The chemical problem at this site on Niabella serine O-acetyltransferase is that its mostly helical surface mixes greasy side chains with hydroxyls, amides and carboxylates. A binder has to cover the nonpolar parts without stranding polar groups away from water. All structures and changes in binding described here were computed, and none was measured.

Target sequence: MSSKNFIKLLLQNNAKLGNLPDKDLAHQFIDDIFQFLFIPKTGVNQKESDLEKGFYSLQSHLATLIYDVVNDGAKSQQAVEVFFAALPDIYATLQDDAAAFVANDPAALNVSQILQTYPGFYAIAVYRISNQLRKQGIRGLPRLFAEYAHSKTGIDIHPYATIGKNFL

Starting 73-residue minibinder: MVDLEDIESLRVYVKRNGEWILKHEFTREEQPSDLAFFAELFGNLRNFVPEDEELPADFDPDNPVLVRFRRRR

Structure prediction before any mutation:
């Protein structure tokens, strides 16, 4: 095969792959939403307007990722709205998970330490986020999120797994 | 705020390793519903900038998505 023909083949095949989620953007979303929920950026002078800005930024970020999968603006908007409507319940469940870590780990100082430092908690947080999108029928992203959490923590929780409240 | 009617085209960029990488291009003629979606999604965000302008001082560096648009002539 000539180099010219190989380059044409690559171009043709790359066009078929254009509907795949952006892996780097997906990884960044996971880090950004976890930080938004549990790791305050400024610590001392955080304002409601800073949180609102971050919240809208996360919505635009996820909407862009979902658009890559569904290729439909209306479906993307609906999926983002459903996800962020569920986020308060996901957050409450994760706070219960963190409390369970404290209760079952004699080395743990407090809930704040779990939220900010424990890889097991990070892995469960990514699982619950990815599981929400899986329940919504959003393809590709739940797997990308889970693989990223595995790469960071060594902990592999499949997005389709069923994990109830207070997992430990 | 830029009216949706005034937008001829827009480009969606994502930030990767400190660089803006083009992800999507939409025109009013070929993809009006996708153009409208991104224009409405970003219309009140600071990361919505005319194609020929520098990023503004109040640009949101924490949002890894940037939309640039061209106005209708």
């Amino acid at each position: 095969m000539s180099s010219k023909n190989f380059i044409k083949l690559l171009l043709q095949n790359n066009a078929k792959l254009g509907n795949l989620p952006d892996k780097d953007l997906a990884h960044q979303f996971i880090d950004d939403i976890f930080q938004f929920l549990f790791i305050p950026k400024t610590g001392v002078n955080q304002k409601e307007s800073d949180l609102e800005k971050g919240f809208y930024s996360l919505q635009s970020h996820l909407a862009t990722l979902i658009y890559d999968v569904v290729n439909d603006g209306a479906k993307s908007q609906q999926a983002v709205e459903v996800f962020f409507a569920a986020l308060p319940d996901i957050y409450a469940t994760l706070q219960d998970d963190a409390a369970a870590f404290v209760a079952n780990d004699p080395a743990a100082l407090n809930v704040s330490q779990i939220l900010q430092t424990y890889p097991g908690f990070y892995a469960i947080a990514v699982y619950r986020i990815s599981n929400q999108l899986r329940k919504q029928g959003i393809r590709g992203l739940p797997r990308l999120f889970a693989e990223y959490a595995h790469s960071k923590t060594g902990i592999d929780i499949h997005p389709y797994a069923t994990i109830g409240k207070n997992f430990l | 705020m830029v009216d949706l009617e005034d937008i001829e085209s827009l480009r969606v960029y994502v930030k990767r390793n400190g660089e803006w990488i083009l992800k999507h291009e939409f025109t009013r003629e070929e993809q009006p519903s996708d153009l409208a979606f991104f224009a409405e999604l970003f219309g009140n965000l600071r990361n919505f900038v005319p194609e020929d302008e520098e990023l503004p001082a109040d640009f949101d560096p924490d949002n890894p998505v940037l939309v640039r648009f061209r106005r209708r002539r």

Each round mutated the reference, meaning the best design up to that point, and was compared with it.

## Round 1: P32L

Binder Pro32, in the first helix, had no steady contact with the target. The prediction for P32L was affinity-neutral. Leucine made no lasting contact either, so its extra hydrophobic surface apparently went unused, and proline stayed.

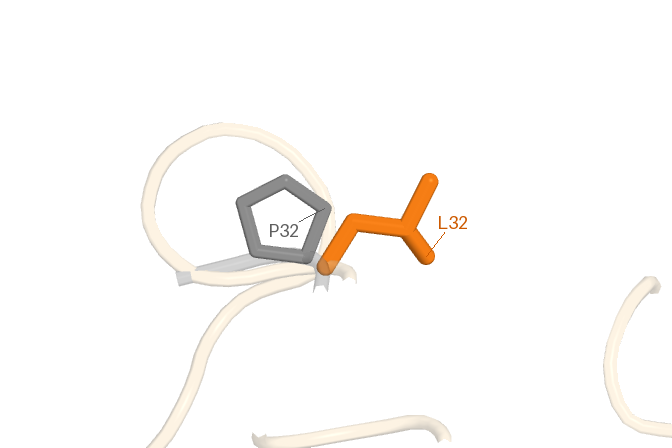
P32L, with the old side chain gray and the new one orange; target residues, blue in these close-ups, are too distant to appear here. Only one of the repeated predictions is pictured each time, with dashes for its possible hydrogen bonds; a bond that most other predictions lack is treated as absent in the text.

## Round 2: I7V

Ile7 sat in a binder loop, off the interface. I7V yielded a binder predicted to grip about as firmly as the reference. Valine was equally uninvolved, and the mutation was dropped.

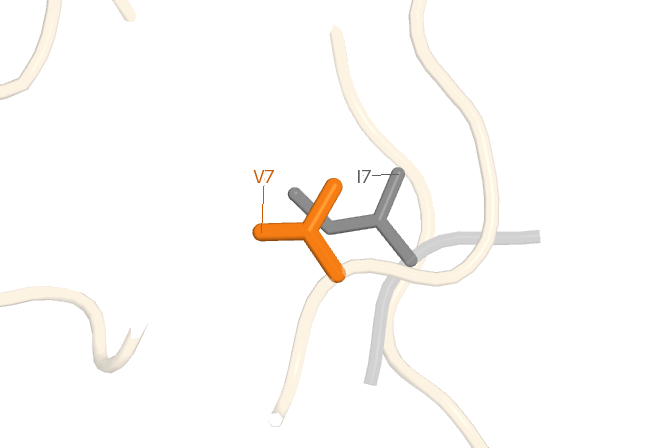
I7V, with no target residue near enough to draw.

## Round 3: V65L

Val65, on the binder's fourth strand, packed against target Leu25 and Thr64. Following V65L, predicted binding was much stronger, and this became the reference.

Leucine rested against target Ser60 instead, while binder Lys23 picked up packing on Leu25 and Thr64. Some contacts elsewhere disappeared, so this was no simple gain in coverage. My inference is that a slightly larger aliphatic side chain filled the space better.

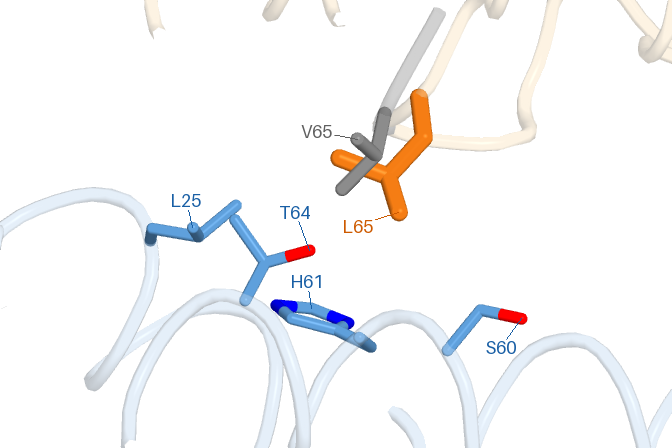
V65L beside target Leu25, Ser60, His61 and Thr64.

## Round 4: L45Y

Binder loop residue Leu45 lay against target Tyr56 and Ser60. L45Y weakened predicted affinity and was discarded.

Tyrosine packed on target Ser57, Ser60 and His61 and hydrogen-bonded to His61, but left Tyr56. Binder Lys23 also lost a salt bridge to target Asp22. The new hydrogen bond may not have repaid the cost of accommodating the ring.

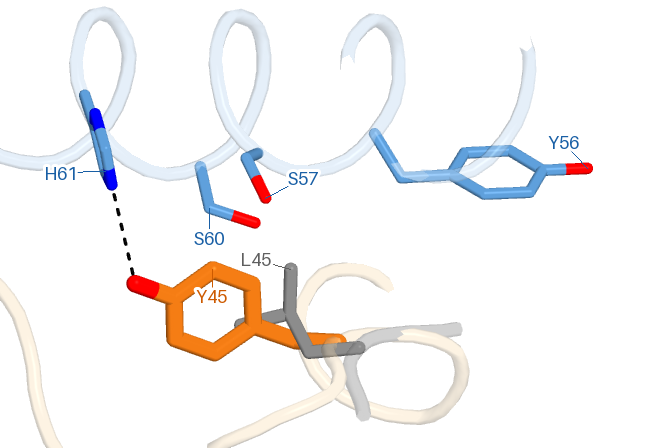
L45Y with target Tyr56, Ser57, Ser60 and His61.

## Round 5: E54P

Glu54 occupied a binder loop with no persistent target contact. E54P came out as neutral for computed affinity. Proline removes a charge and restricts the backbone, but it also stayed off the interface and was not kept.

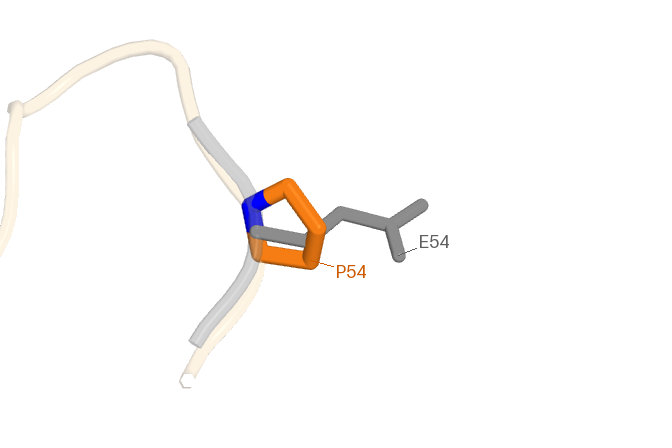
E54P, with no target residue close enough to show.

## Round 6: R16Y

Arg16, on the binder's first strand, formed salt bridges with target Asp22 and Asp24. R16Y gave a binder predicted to hold on far less firmly, so arginine stayed.

Tyrosine merely packed against Asp24, and Lys23 lost its bridge to Asp22 too. A neutral ring cannot balance carboxylates, which probably explains the large penalty.

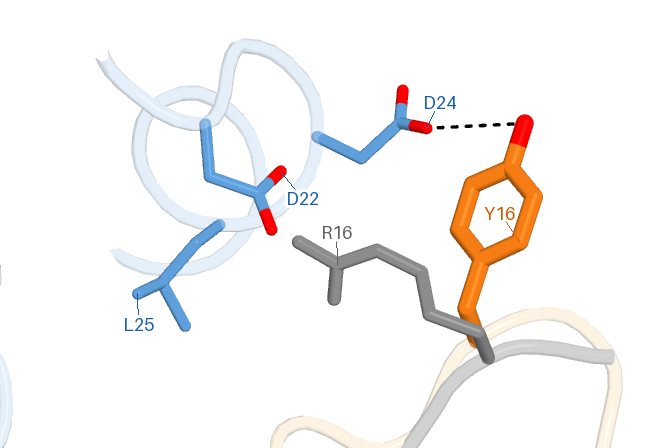
R16Y near target Asp22, Asp24 and Leu25.

## Round 7: L65I

The binder's Leu65 was touching target Ser60 in the reference. After L65I, modelled binding was about as strong as before, and leucine was retained.

Isoleucine contacted target Leu25, His61 and Thr64, while Lys23 gave up some packing. Since the two isomers fared alike and valine fared worse, aliphatic volume seemed to matter more than branching.

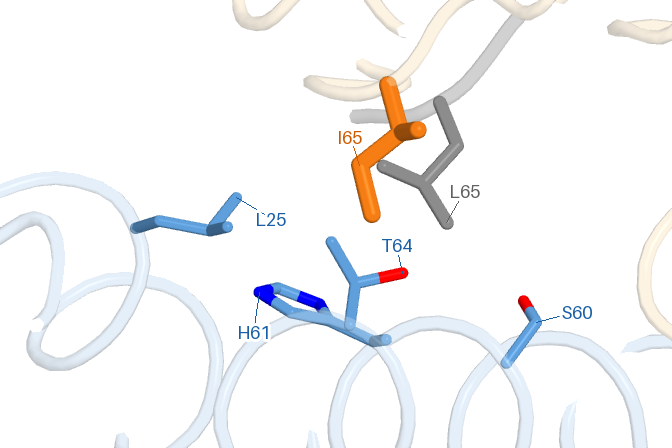
L65I among target Leu25, Ser60, His61 and Thr64.

## Round 8: H24Y

His24, on the binder's second strand, packed on target Tyr67 and hydrogen-bonded to Asp68. H24Y improved predicted affinity and joined V65L in the reference.

Tyrosine preserved both interactions. Binder Phe37, Leu41 and Pro64 regained packing on target Tyr67, Ala63 and Leu25, respectively, though Val14 and Lys23 lost some. The larger ring plausibly covered Tyr67 better while still offering a donor to the carboxylate.

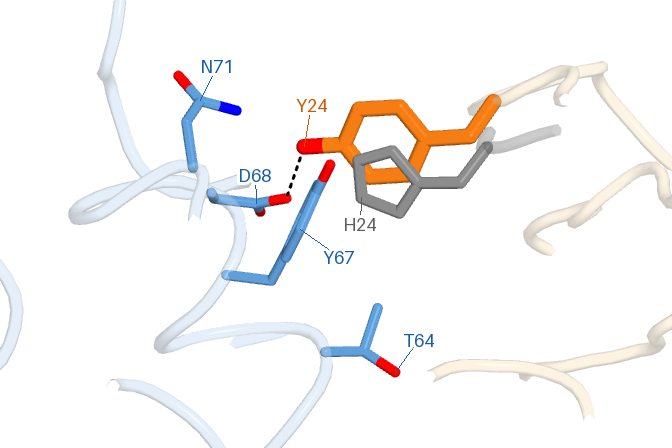
H24Y with target Thr64, Tyr67, Asp68 and Asn71.

## Round 9: L65Y

In the updated reference, binder Leu65 packed against target Leu25, His61 and Thr64. L65Y was predicted to reduce affinity and was set aside.

Tyrosine touched the same residues, but the salt bridges from binder Arg16 to target Asp24 and from Lys23 to Asp22 disappeared. The ring may have been too bulky for a space that suited leucine and isoleucine.

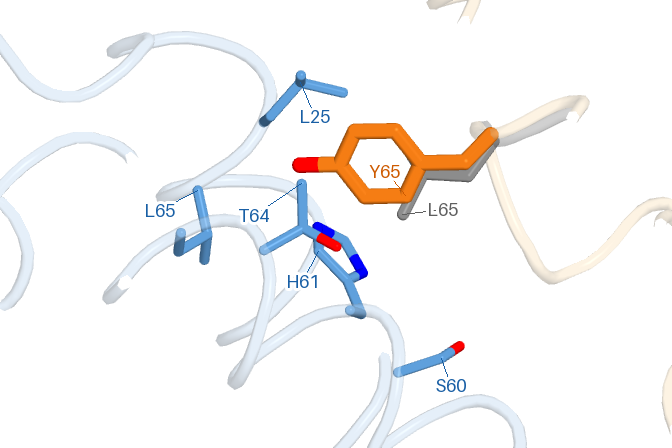
L65Y surrounded by the target's Leu25, Ser60, His61, Thr64 and its own Leu65.

## Round 10: F26E

Phe26, on the binder's second strand, also leaned on target Tyr67. F26E produced a binder with a weaker predicted grip than the reference, so phenylalanine remained.

Glutamate only grazed Tyr67. Losing the ring-against-ring contact was the likely cost, and a new contact between binder Phe37 and target Ala63 did not make up for it.

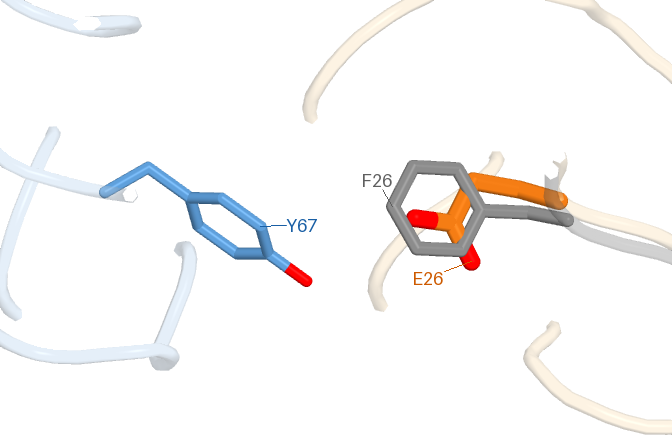
F26E next to target Tyr67.

## Round 11: K23M

Lys23, on the same binder strand, bridged target Asp22 and Asp68 and packed against Thr64. Following K23M, predicted binding was much weaker, and the mutation was rejected.

The complex could not be modelled confidently, so I would not read any new contacts from it. Methionine offers a long flexible chain without the charge, which suggests that the ammonium group mattered between these acids.

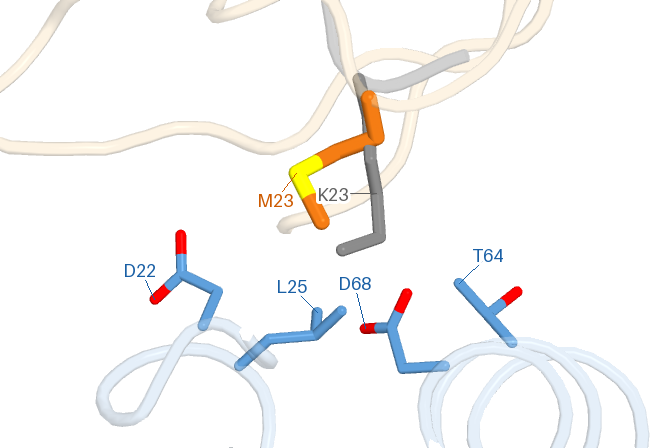
K23M with target Asp22, Leu25, Thr64 and Asp68.

## Round 12: F38E

Phe38, in the binder's first helix, covered target Thr64 and Tyr67. F38E sharply weakened computed affinity and went no further.

This variant also lacked a reliable binding arrangement. Presumably it lost aromatic packing while placing a carboxylate where shedding water would be expensive.

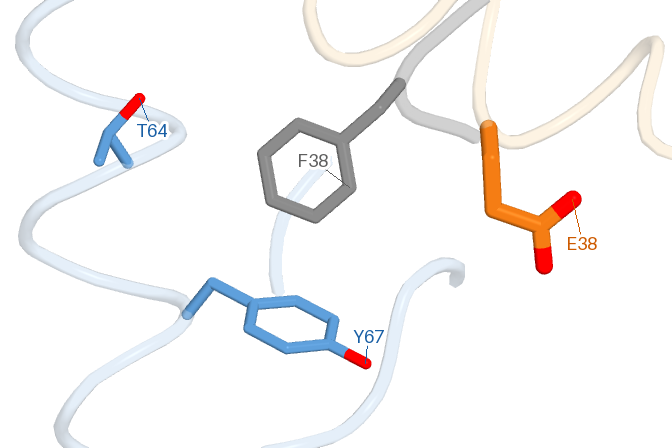
F38E beside target Thr64 and Tyr67.

## Round 13: F42L

One helical turn along, binder Phe42 packed on target Ser60. F42L was predicted to be strongly affinity-reducing, leaving the reference unchanged.

Leucine still touched Ser60. Binder Phe37 lost target Ser76 and binder Leu65 lost His61, while other contacts appeared. These shifts do not explain so large a drop, although the ring may have supported the surrounding binder side chains.

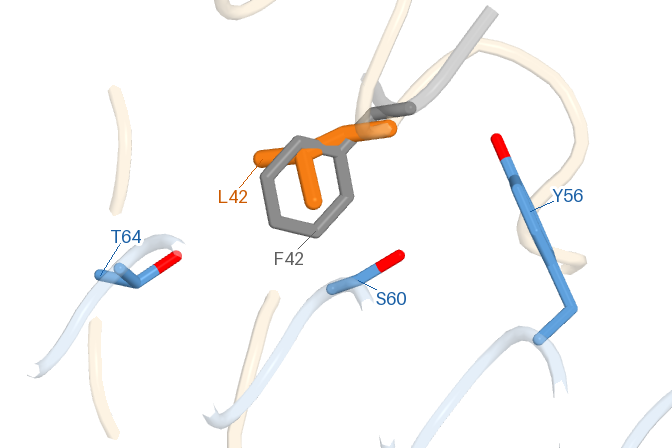
F42L with target Tyr56, Ser60 and Thr64.

## Round 14: L41N

Leu41, also in that binder helix, packed against target Ser60 and Ala63. L41N yielded a binder predicted to grip more firmly, and it was carried forward with V65L and H24Y.

Asparagine kept the Ala63 contact and hydrogen-bonded to target Gln59 and Gln77. Binder Phe37 added packing on Ala63 and Val80, and Asp34 gained a hydrogen bond to the backbone of target Gly73, although Lys23 lost its bridge to Asp22. An amide both donates and accepts hydrogen bonds, so it probably suited the glutamines better than leucine had.

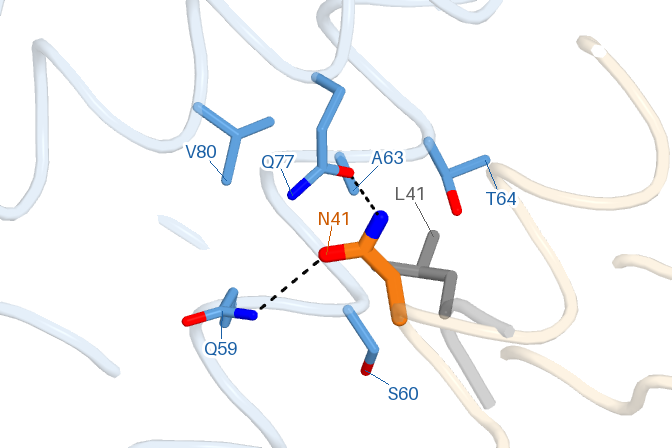
L41N among target Gln59, Ser60, Ala63, Thr64, Gln77 and Val80.

## Round 15: V14S

Val14, on the binder's first strand, only brushed target Asp22. After V14S, predicted binding was essentially unchanged. Serine's contact was just as marginal, so its hydroxyl apparently added little, and valine stayed.

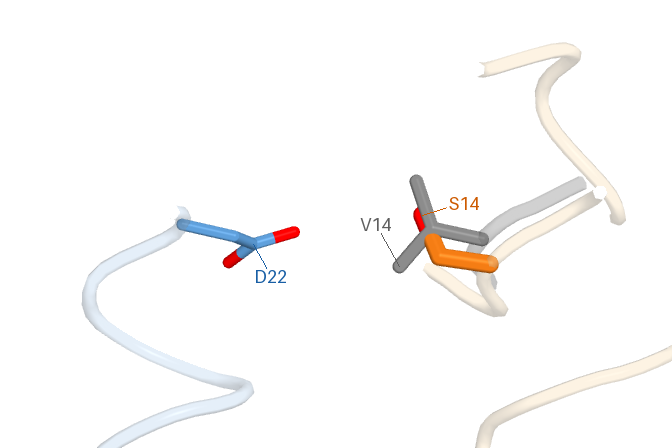
V14S near target Asp22.

## Round 16: A57P

Ala57 lay in a binder loop without a stable target contact. A57P left computed affinity roughly as it was. Proline did not engage the target either and was not adopted.

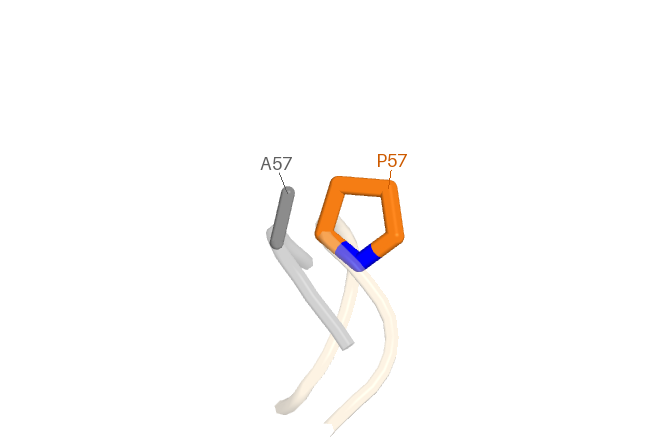
A57P, with no target residue within drawing range.

## Round 17: D62N

Binder loop residue Asp62 made a backbone hydrogen bond to target Gln28. D62N was about neutral in the prediction and was not retained.

Asparagine kept that bond, as expected for a main-chain interaction. Lys23 recovered its salt bridge to target Asp22 without any clear benefit.

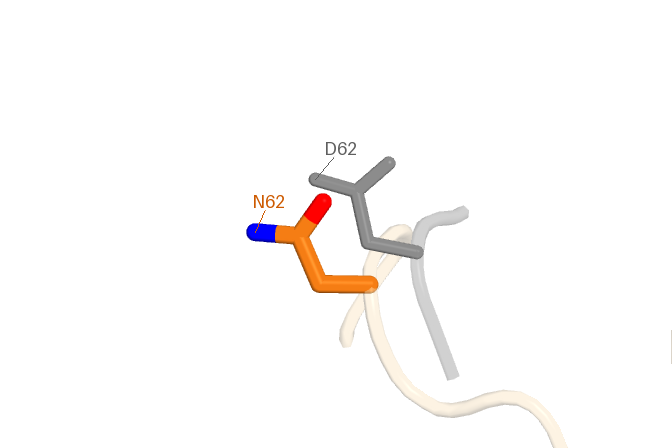
D62N, with no target residue sufficiently close to be drawn.

## What the predictions favored

The best design was H24Y+L41N+V65L, with a confidently modelled interface and far better predicted binding than the start.

Final sequence: MVDLEDIESLRVYVKRNGEWILKYEFTREEQPSDLAFFAENFGNLRNFVPEDEELPADFDPDNPLLVRFRRRR

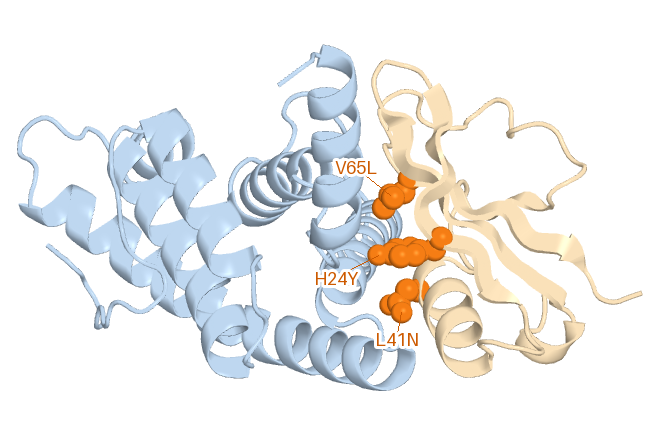
The final complex, with the target pale blue, the binder pale orange and the side chains that differ from the start as orange spheres.

The predictions favored aromatic cover around target Tyr67, supplied by binder Tyr24, Phe26 and Phe38, with Tyr24 also hydrogen-bonding to Asp68. Binder Phe37 and Asp34 engaged this patch too, but were never varied. Positive charges were preferred at binder positions 16 and 23, which ended up paired with target Asp22 and Asp68, respectively.

Elsewhere, the models favored a small amide at binder position 41 for target Gln59 and Gln77, phenylalanine at 42 over Ser60, and leucine at 45 against Tyr56. Position 65 did best with leucine or isoleucine, near target Leu25, His61 and Thr64.

The predictions argued against neutralizing binder Arg16 or Lys23, putting glutamate at 26 or 38, shrinking Phe42 to leucine, and placing tyrosine at 45 or 65. The mutations tried away from the interface offered no clear predicted gain.